Scientist: The target is the AraC effector-binding domain-containing protein from Flavobterium.

Target sequence: MTATITTLAEKKVIGIPMEMSYADYKARELWQHFMPRRNEVQDRVGTDYFSIEVFSASYWDQFNPTATFQKWAAVTVPHFDTIPAGMQSLVIPAGLYAVFIYKGDENGAPAFFEAIFTSWLPSSLYILDNRPHFEILGDKYKRGDTNSEEEVWIPIQLK

Starting minibinder: SILEETEKAVKRLQKKLKKLEKAAKKSKNFEVKSYLAEILNGLVFFYLKYKKNGKKEMKLAIFPVDEKAPKRIKRLEKLVEKLIKEAEKG

Every structure and every effect on binding here is computed, not measured.

What happens when the binder takes Ser34 to Phe, Leu36 to Phe, Lys49 to Glu and Arg75 to Ile?

Colleague: That candidate ranks far worse, with no reliable placement on the target. Originally, Ser34 and Leu36 on the binder's first strand rest against target Gln62 and Pro65, while second-strand Lys49 forms a salt bridge with target Asp61. Glutamate could repel that aspartate, but the four substitutions share the outcome.

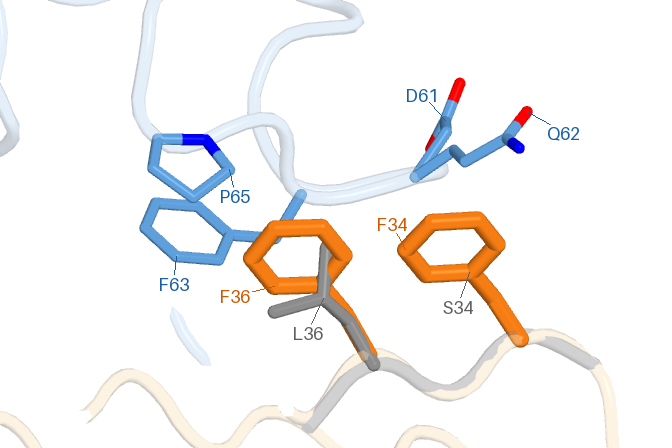
Ser34 to Phe and Leu36 to Phe are overlaid on the earlier pose, with old side chains gray, new ones orange, and target Asp61, Gln62, Phe63 and Pro65 blue. In every panel, a dashed line is a polar contact in that particular model; the text goes by what most predictions agree on, which may be fewer bonds.

Scientist: What about Asn41 to Ser, Leu60 to His, Ala61 to Ser and Leu79 to Ala?

Colleague: The calculation strongly disfavors them and settles on no clear complex. In the starting binder, loop residue Asn41 hydrogen-bonds to the backbone of target Ala23. On the third strand, Leu60 lies against target Trp60 and Phe63, and Ala61 against target Glu114. Polar histidine may suit those aromatic rings poorly, though it isn't tested alone.

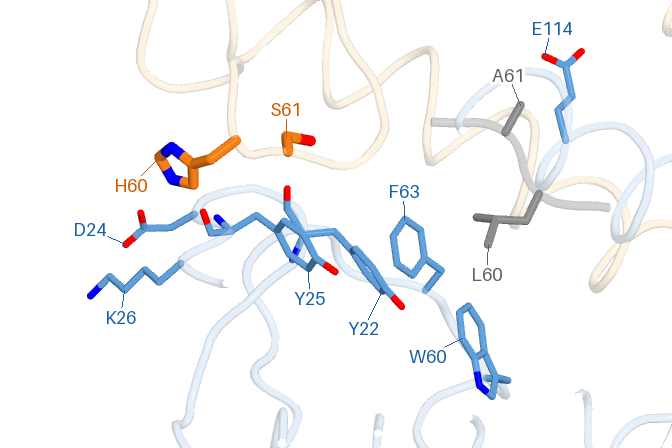
Leu60 to His and Ala61 to Ser are overlaid on the earlier pose near target Trp60, Phe63 and Glu114.

Scientist: And Glu57 to Ser, on the third strand?

Colleague: It is predicted to bind much more weakly. Glu57 leans on target Pro122 and pairs with the positive charge of target Lys159. Short, neutral serine loses that salt bridge and only grazes the proline. The binder also shifts, and its Lys49 stops packing against target Asp61.

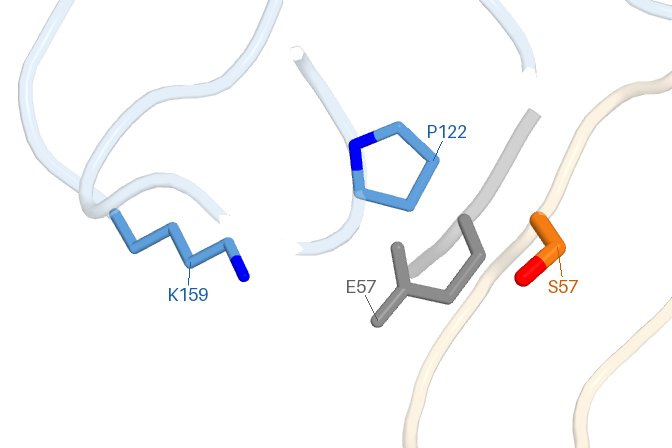
Glu57 to Ser is shown with target Pro122 and Lys159.

Scientist: How do Lys49 to Ser, Met58 to Ile, Lys59 to Arg and Ala61 to Gln fare?

Colleague: They rank far worse, and the binder's position becomes uncertain. Third-strand Met58 normally nestles against target Trp60, Phe117 and Leu128, while Lys59 hydrogen-bonds to the backbone of target Thr118. Branched isoleucine may fit less well than flexible methionine, and Ser49 cannot form a salt bridge, but neither effect is isolated.

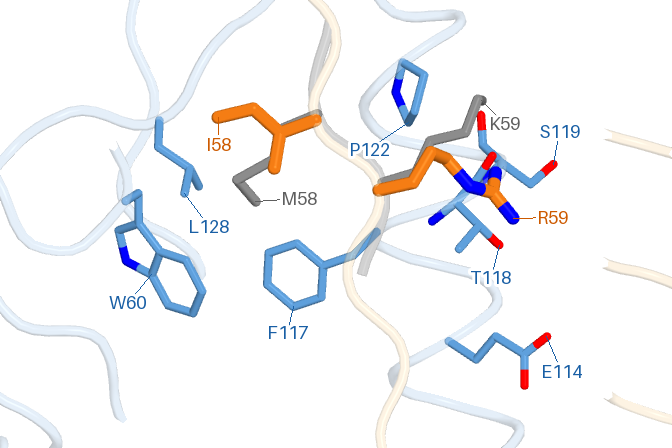
Met58 to Ile and Lys59 to Arg are overlaid on the earlier pose near target Trp60, Phe117, Thr118 and Leu128.

Scientist: What does Ile62 to Leu do?

Colleague: It is predicted to be very harmful. Ile62, on the third strand, sits against target Tyr22, and with leucine no dependable complex emerges. The two side chains are equally large and both hydrophobic, so the position of the branch may matter, either for that contact or for the strand itself.

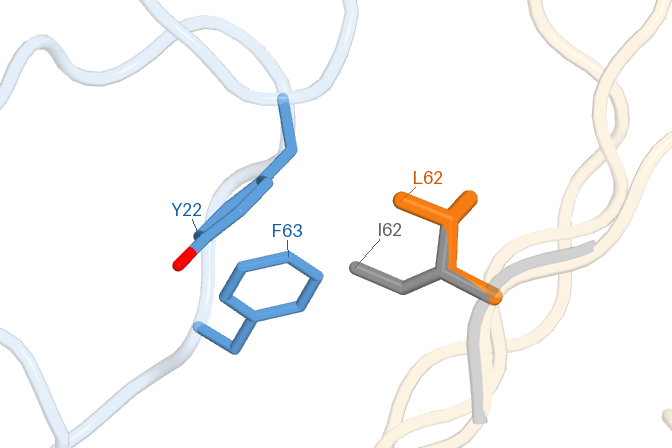
Ile62 to Leu is overlaid on the earlier pose beside target Tyr22 and Phe63.

Scientist: And Tyr47 to Phe, on the second strand?

Colleague: That is predicted to be harmless, with no clear gain. Removing the hydroxyl costs a hydrogen bond to the backbone of target Trp60, and contact with target Gln62 goes too. The ring still meets target Trp60 and Phe63, suggesting that aromatic packing matters more, and binder Ser34 gains a hydrogen bond to the backbone of target Asp61. The starting sequence remains the best design so far.

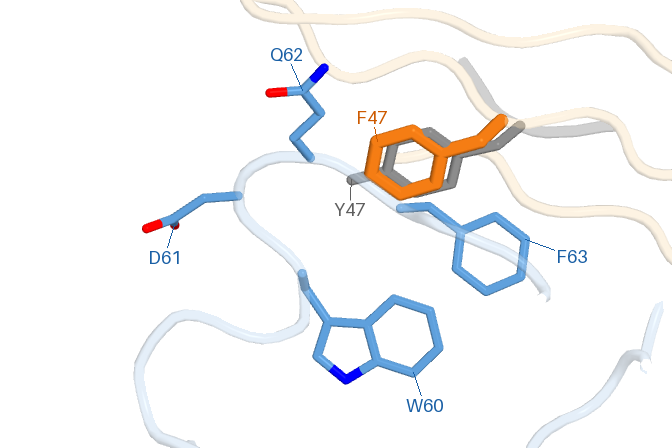
Tyr47 to Phe is shown with target Trp60, Asp61, Gln62 and Phe63.

Scientist: What comes of Leu43 to Lys, Tyr47 to Phe, Lys56 to Glu and Glu57 to Ser?

Colleague: The modelled interaction gets stronger, and all four carry forward into the best design so far. On the second strand, Leu43 only brushed target Tyr22, whereas lysine hydrogen-bonds to its backbone. Phe47 keeps its aromatic contacts, and position 56 stays at the fringe of target Ile127 and Lys159. The new bond may help, as may a negative charge near that target lysine, but neither is isolated. Ser57 was strongly disfavored alone, so its effect appears to depend on its company.

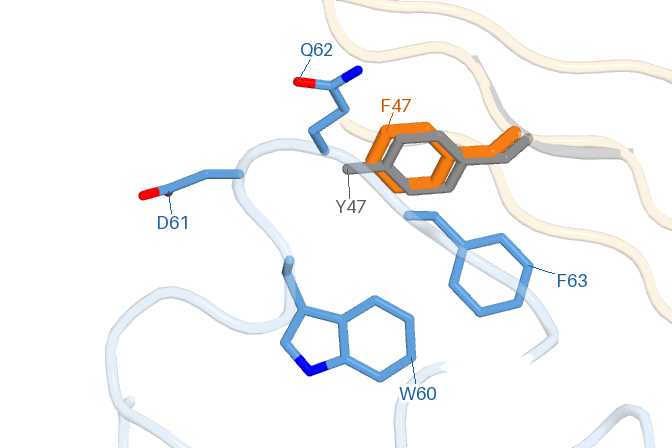
Tyr47 to Phe is shown in this candidate beside target Trp60, Asp61, Gln62 and Phe63.

Scientist: How does Lys49 to Asn compare with that design?

Colleague: Predicted binding is much weaker. Asparagine gives up the salt bridge with target Asp61 and scarcely reaches it. Binder Lys43 and Lys59 also lose their hydrogen bonds to the target backbone, despite some new packing elsewhere. A long, positive side chain seems important here.

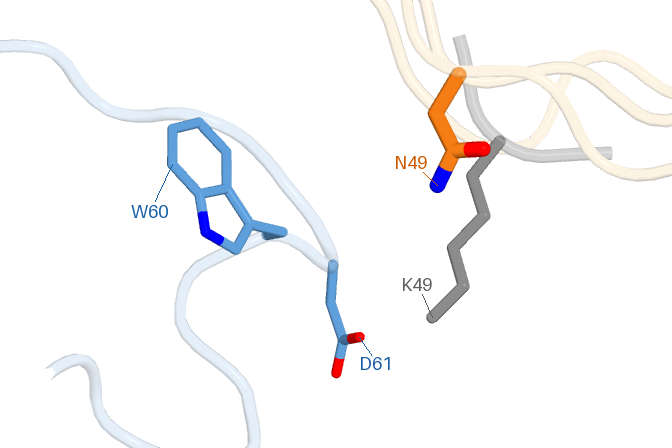
Lys49 to Asn is shown with target Trp60 and Asp61.

Scientist: What about Glu38 to Ile, Lys49 to Tyr, Met58 to Ile and Ile62 to Phe?

Colleague: This candidate is heavily disfavored, and its docking is uncertain. It removes the charge facing target Asp61 and reshapes the hydrophobic side chains facing target Phe117 and Tyr22. Any of the four substitutions could contribute.

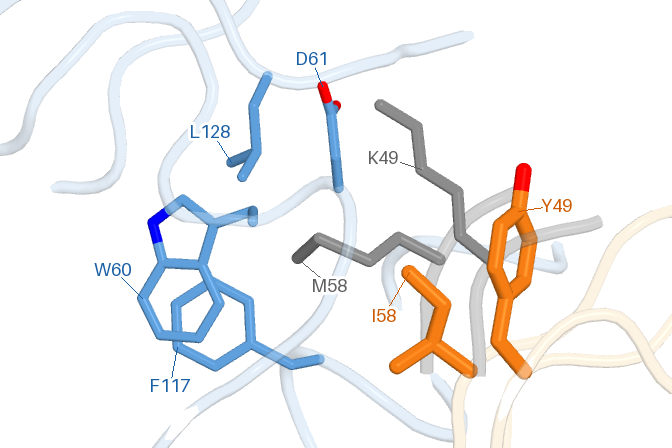
Met58 to Ile and Lys49 to Tyr are shown with target Trp60, Asp61, Phe117 and Leu128.

Scientist: And Glu38 to Phe, on the first strand?

Colleague: It ranks far worse, again without a trustworthy bound arrangement. Glu38 only skims target Pro65, so the contacts don't explain a loss this large.

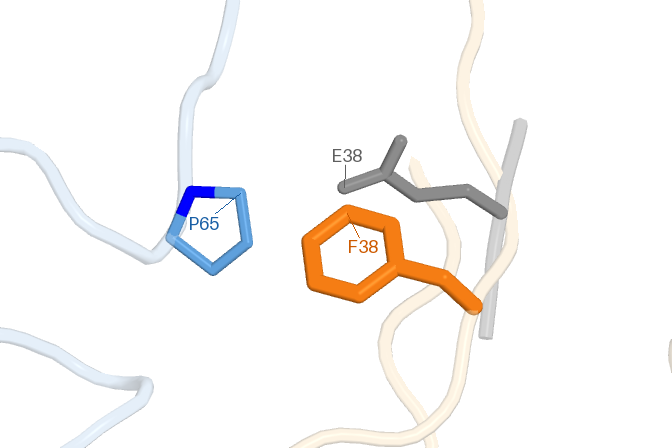
Glu38 to Phe is shown beside target Pro65.

Scientist: What happens with Lys59 to Met?

Colleague: It is predicted to bind more tightly and becomes the best design so far. Methionine loses lysine's hydrogen bond to target Thr118 but still lies against that threonine and target Pro122. Nearby, binder Leu60 gains a backbone-to-backbone hydrogen bond with target Phe117, and binder Ser57 bonds to target Lys159, although binder Ser34 eases away from target Gln62. An uncharged side chain may let the third strand settle better against this target helix.

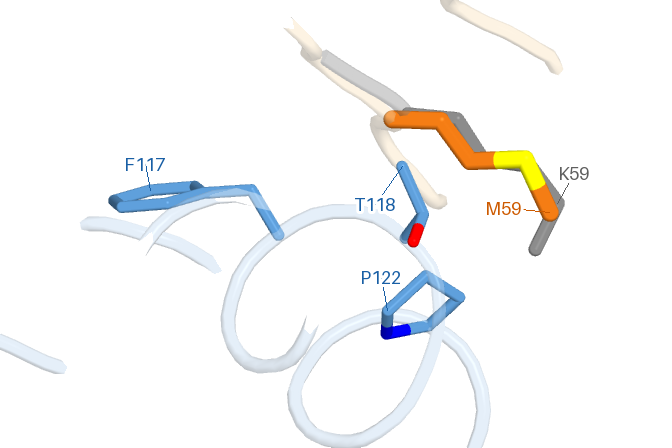
Lys59 to Met is shown with target Phe117, Thr118 and Pro122.

Scientist: How about Lys33 to Leu, Leu36 to Asn, Glu56 to Pro and Leu79 to Ile?

Colleague: The ranking is about the same, so they aren't kept. Asn36 trades packing against target Pro65 for a hydrogen bond to the backbone of target Phe63, and Pro56 rests on target Ile127. Binder positions 33 and 79 still make little or no contact. The added contacts bring no net predicted benefit.

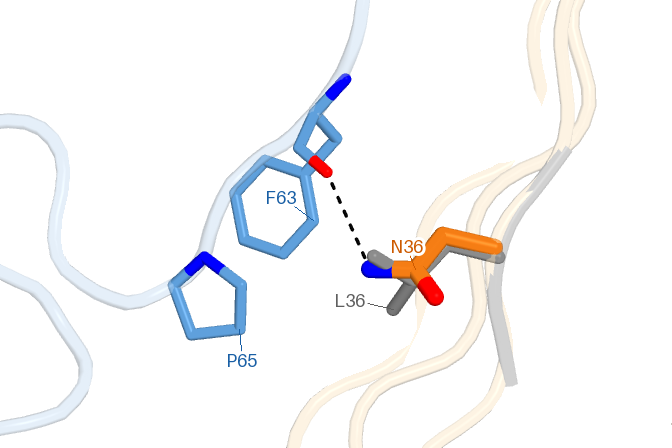
Leu36 to Asn is shown with target Phe63 and Pro65.

Scientist: And Leu36 to Phe, Glu38 to Val, Glu56 to Lys and Met59 to Leu?

Colleague: The modelled interaction gets weaker. Phe36 adds contact with target Phe63 and Leu59 keeps methionine's partners, but Val38 makes no lasting contact, and binder Ser57 loses its hydrogen bond to target Lys159. Restoring a positive charge near that lysine might be unfavorable, though this candidate can't single it out.

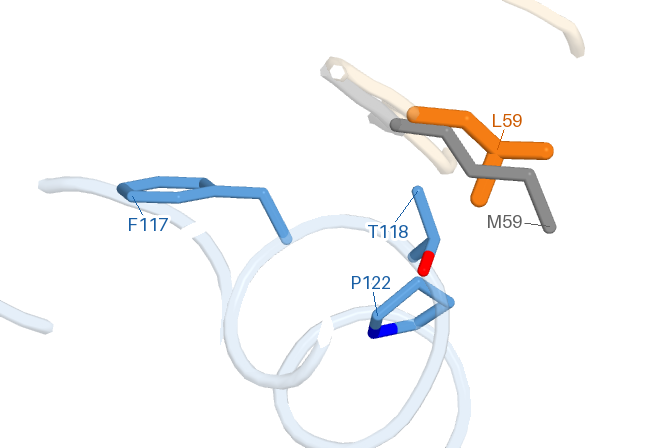
Met59 to Leu is shown with target Phe117, Thr118 and Pro122.

Scientist: What does Phe45 to Tyr do on the second strand?

Colleague: Predicted binding is essentially unchanged, and Phe45 stays. Either ring fits against target Tyr22, Phe63 and Pro65. Tyrosine adds hydrogen bonds to the backbone of target Tyr22 and Ala23, but binder Asn41 loses its own bond to that alanine, so gain and loss may cancel.

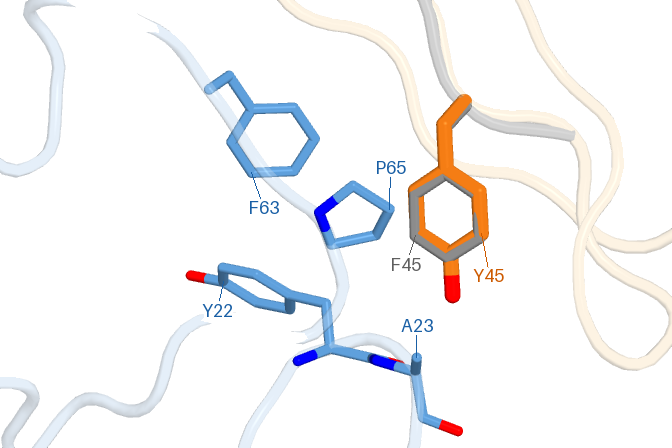
Phe45 to Tyr is shown with target Tyr22, Ala23, Phe63 and Pro65.

Scientist: What about Ser34 to Ala, Leu60 to Met, Leu76 to Ala and Leu79 to Tyr?

Colleague: The calculation disfavors them. Met60 keeps the backbone bond and contact with target Trp60, but loses leucine's packing against target Phe63 and Phe117. In the binder's second helix, Ala76 drops out of contact while Tyr79 reaches target Thr118. Ala34 meets target Gln62. Poorer filling of the aromatic patch is a plausible cause, though not an isolated one.

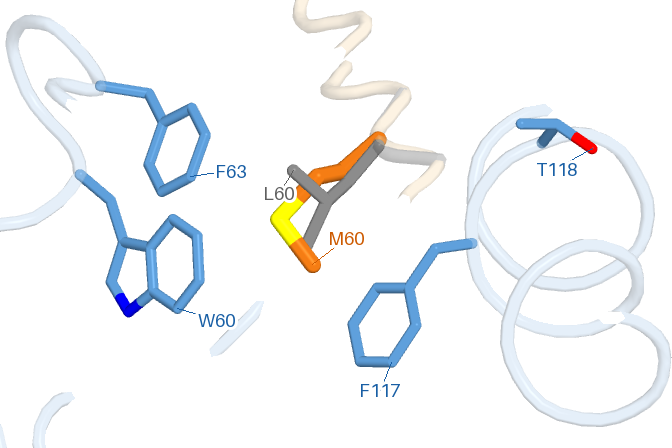
Leu60 to Met is shown with target Trp60, Phe63, Phe117 and Thr118.

Scientist: And the binder's own Phe63 to Lys, on the third strand?

Colleague: It ranks about level and isn't adopted. Phenylalanine makes only glancing contact with target Pro110 and Glu114, while lysine forms a salt bridge with the glutamate. The cost of drawing both charges away from water may offset their attraction.

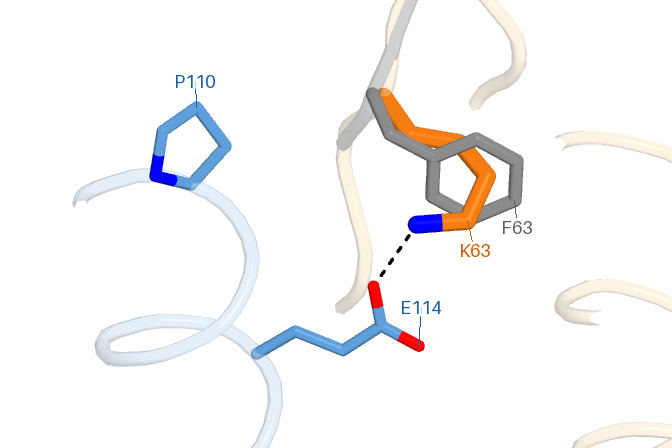
Binder Phe63 to Lys is shown with target Pro110 and Glu114.

Scientist: How does Met59 to Leu fare alone?

Colleague: It is predicted to be harmless but no better, so methionine stays. Leucine keeps contact with target Pro122 and lets go of target Thr118, which binder Leu79 now meets. This suggests that the earlier loss in the candidate containing Leu59 involved its companion substitutions.

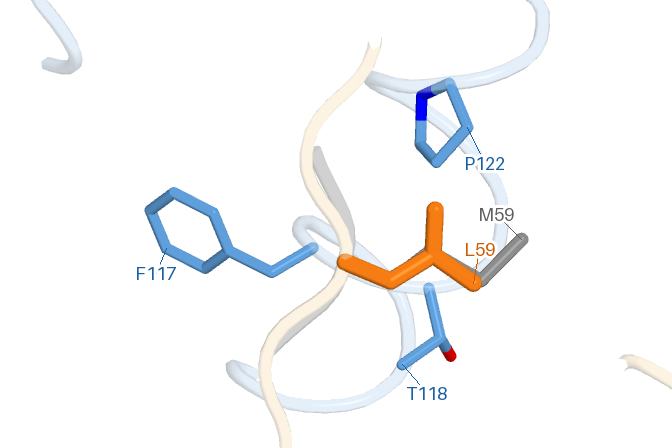
Met59 to Leu alone is shown beside target Phe117, Thr118 and Pro122.

Scientist: And Ser34 to Phe alone?

Colleague: The modelled interaction holds about steady, and serine is retained. The ring lies against target Gln62 and Phe63, which serine hardly reached. Binder Lys49 gains packing against target Asp61 but loses a hydrogen bond to the backbone of target Trp60, and binder Arg75 loses a salt bridge with target Glu114. These changes may balance out.

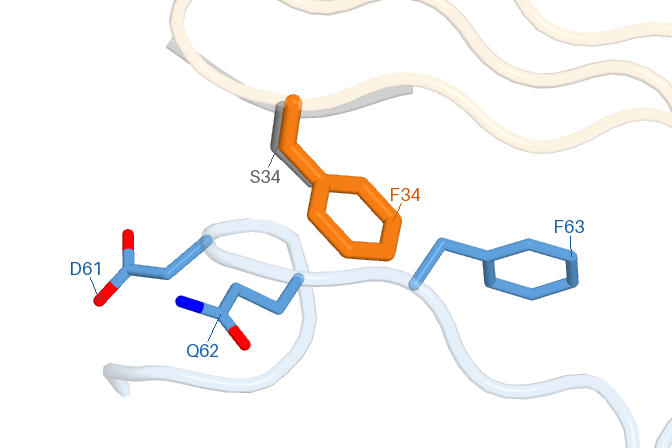
Ser34 to Phe is shown with target Asp61, Gln62 and Phe63.

Scientist: Which design is best overall?

Colleague: The one carrying Leu43 to Lys, Tyr47 to Phe, Lys56 to Glu, Glu57 to Ser and Lys59 to Met. It ranks far better than the start, and its interface is predicted with confidence.

Final sequence: SILEETEKAVKRLQKKLKKLEKAAKKSKNFEVKSYLAEILNGKVFFFLKYKKNGKESMMLAIFPVDEKAPKRIKRLEKLVEKLIKEAEKG

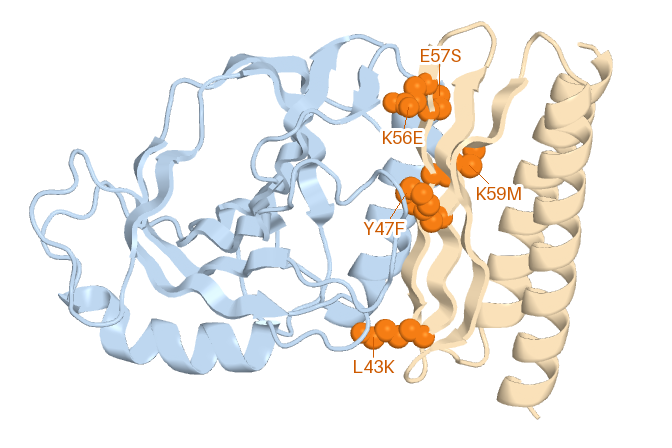
The whole complex shows the target in pale blue and the binder in pale orange, with side chains that differ from the start as orange spheres.

Scientist: So what does this target want from a binder?

Colleague: The predictions favor strands that present a closely fitted hydrophobic face to target Tyr22, Trp60, Phe63 and Phe117. On the binder, that means aromatic rings at 45 and 47, where phenylalanine and tyrosine both serve, with Met58, Leu60 and Ile62. Methionine or leucine suits position 59, beside target Pro122.

Around that face, they favor binder Lys49 paired with target Asp61, and a backbone bond from binder Leu60 to target Phe117. Binder Asn41 and Lys43 hydrogen-bond to the target loop at Ala23 and Tyr22, though Lys43, Glu56 and Ser57 are supported only as a group.

The calculation argues against removing the binder's positive charge at 49, putting leucine at 62 or phenylalanine at 38, and introducing Ser57 by itself. Replacements at 58 and 60 also look risky, although they appear only in combinations. Extra contacts at 34, 45 or 63 bring no clear predicted gain, so preserving the hydrophobic fit and the Lys49 salt bridge comes first.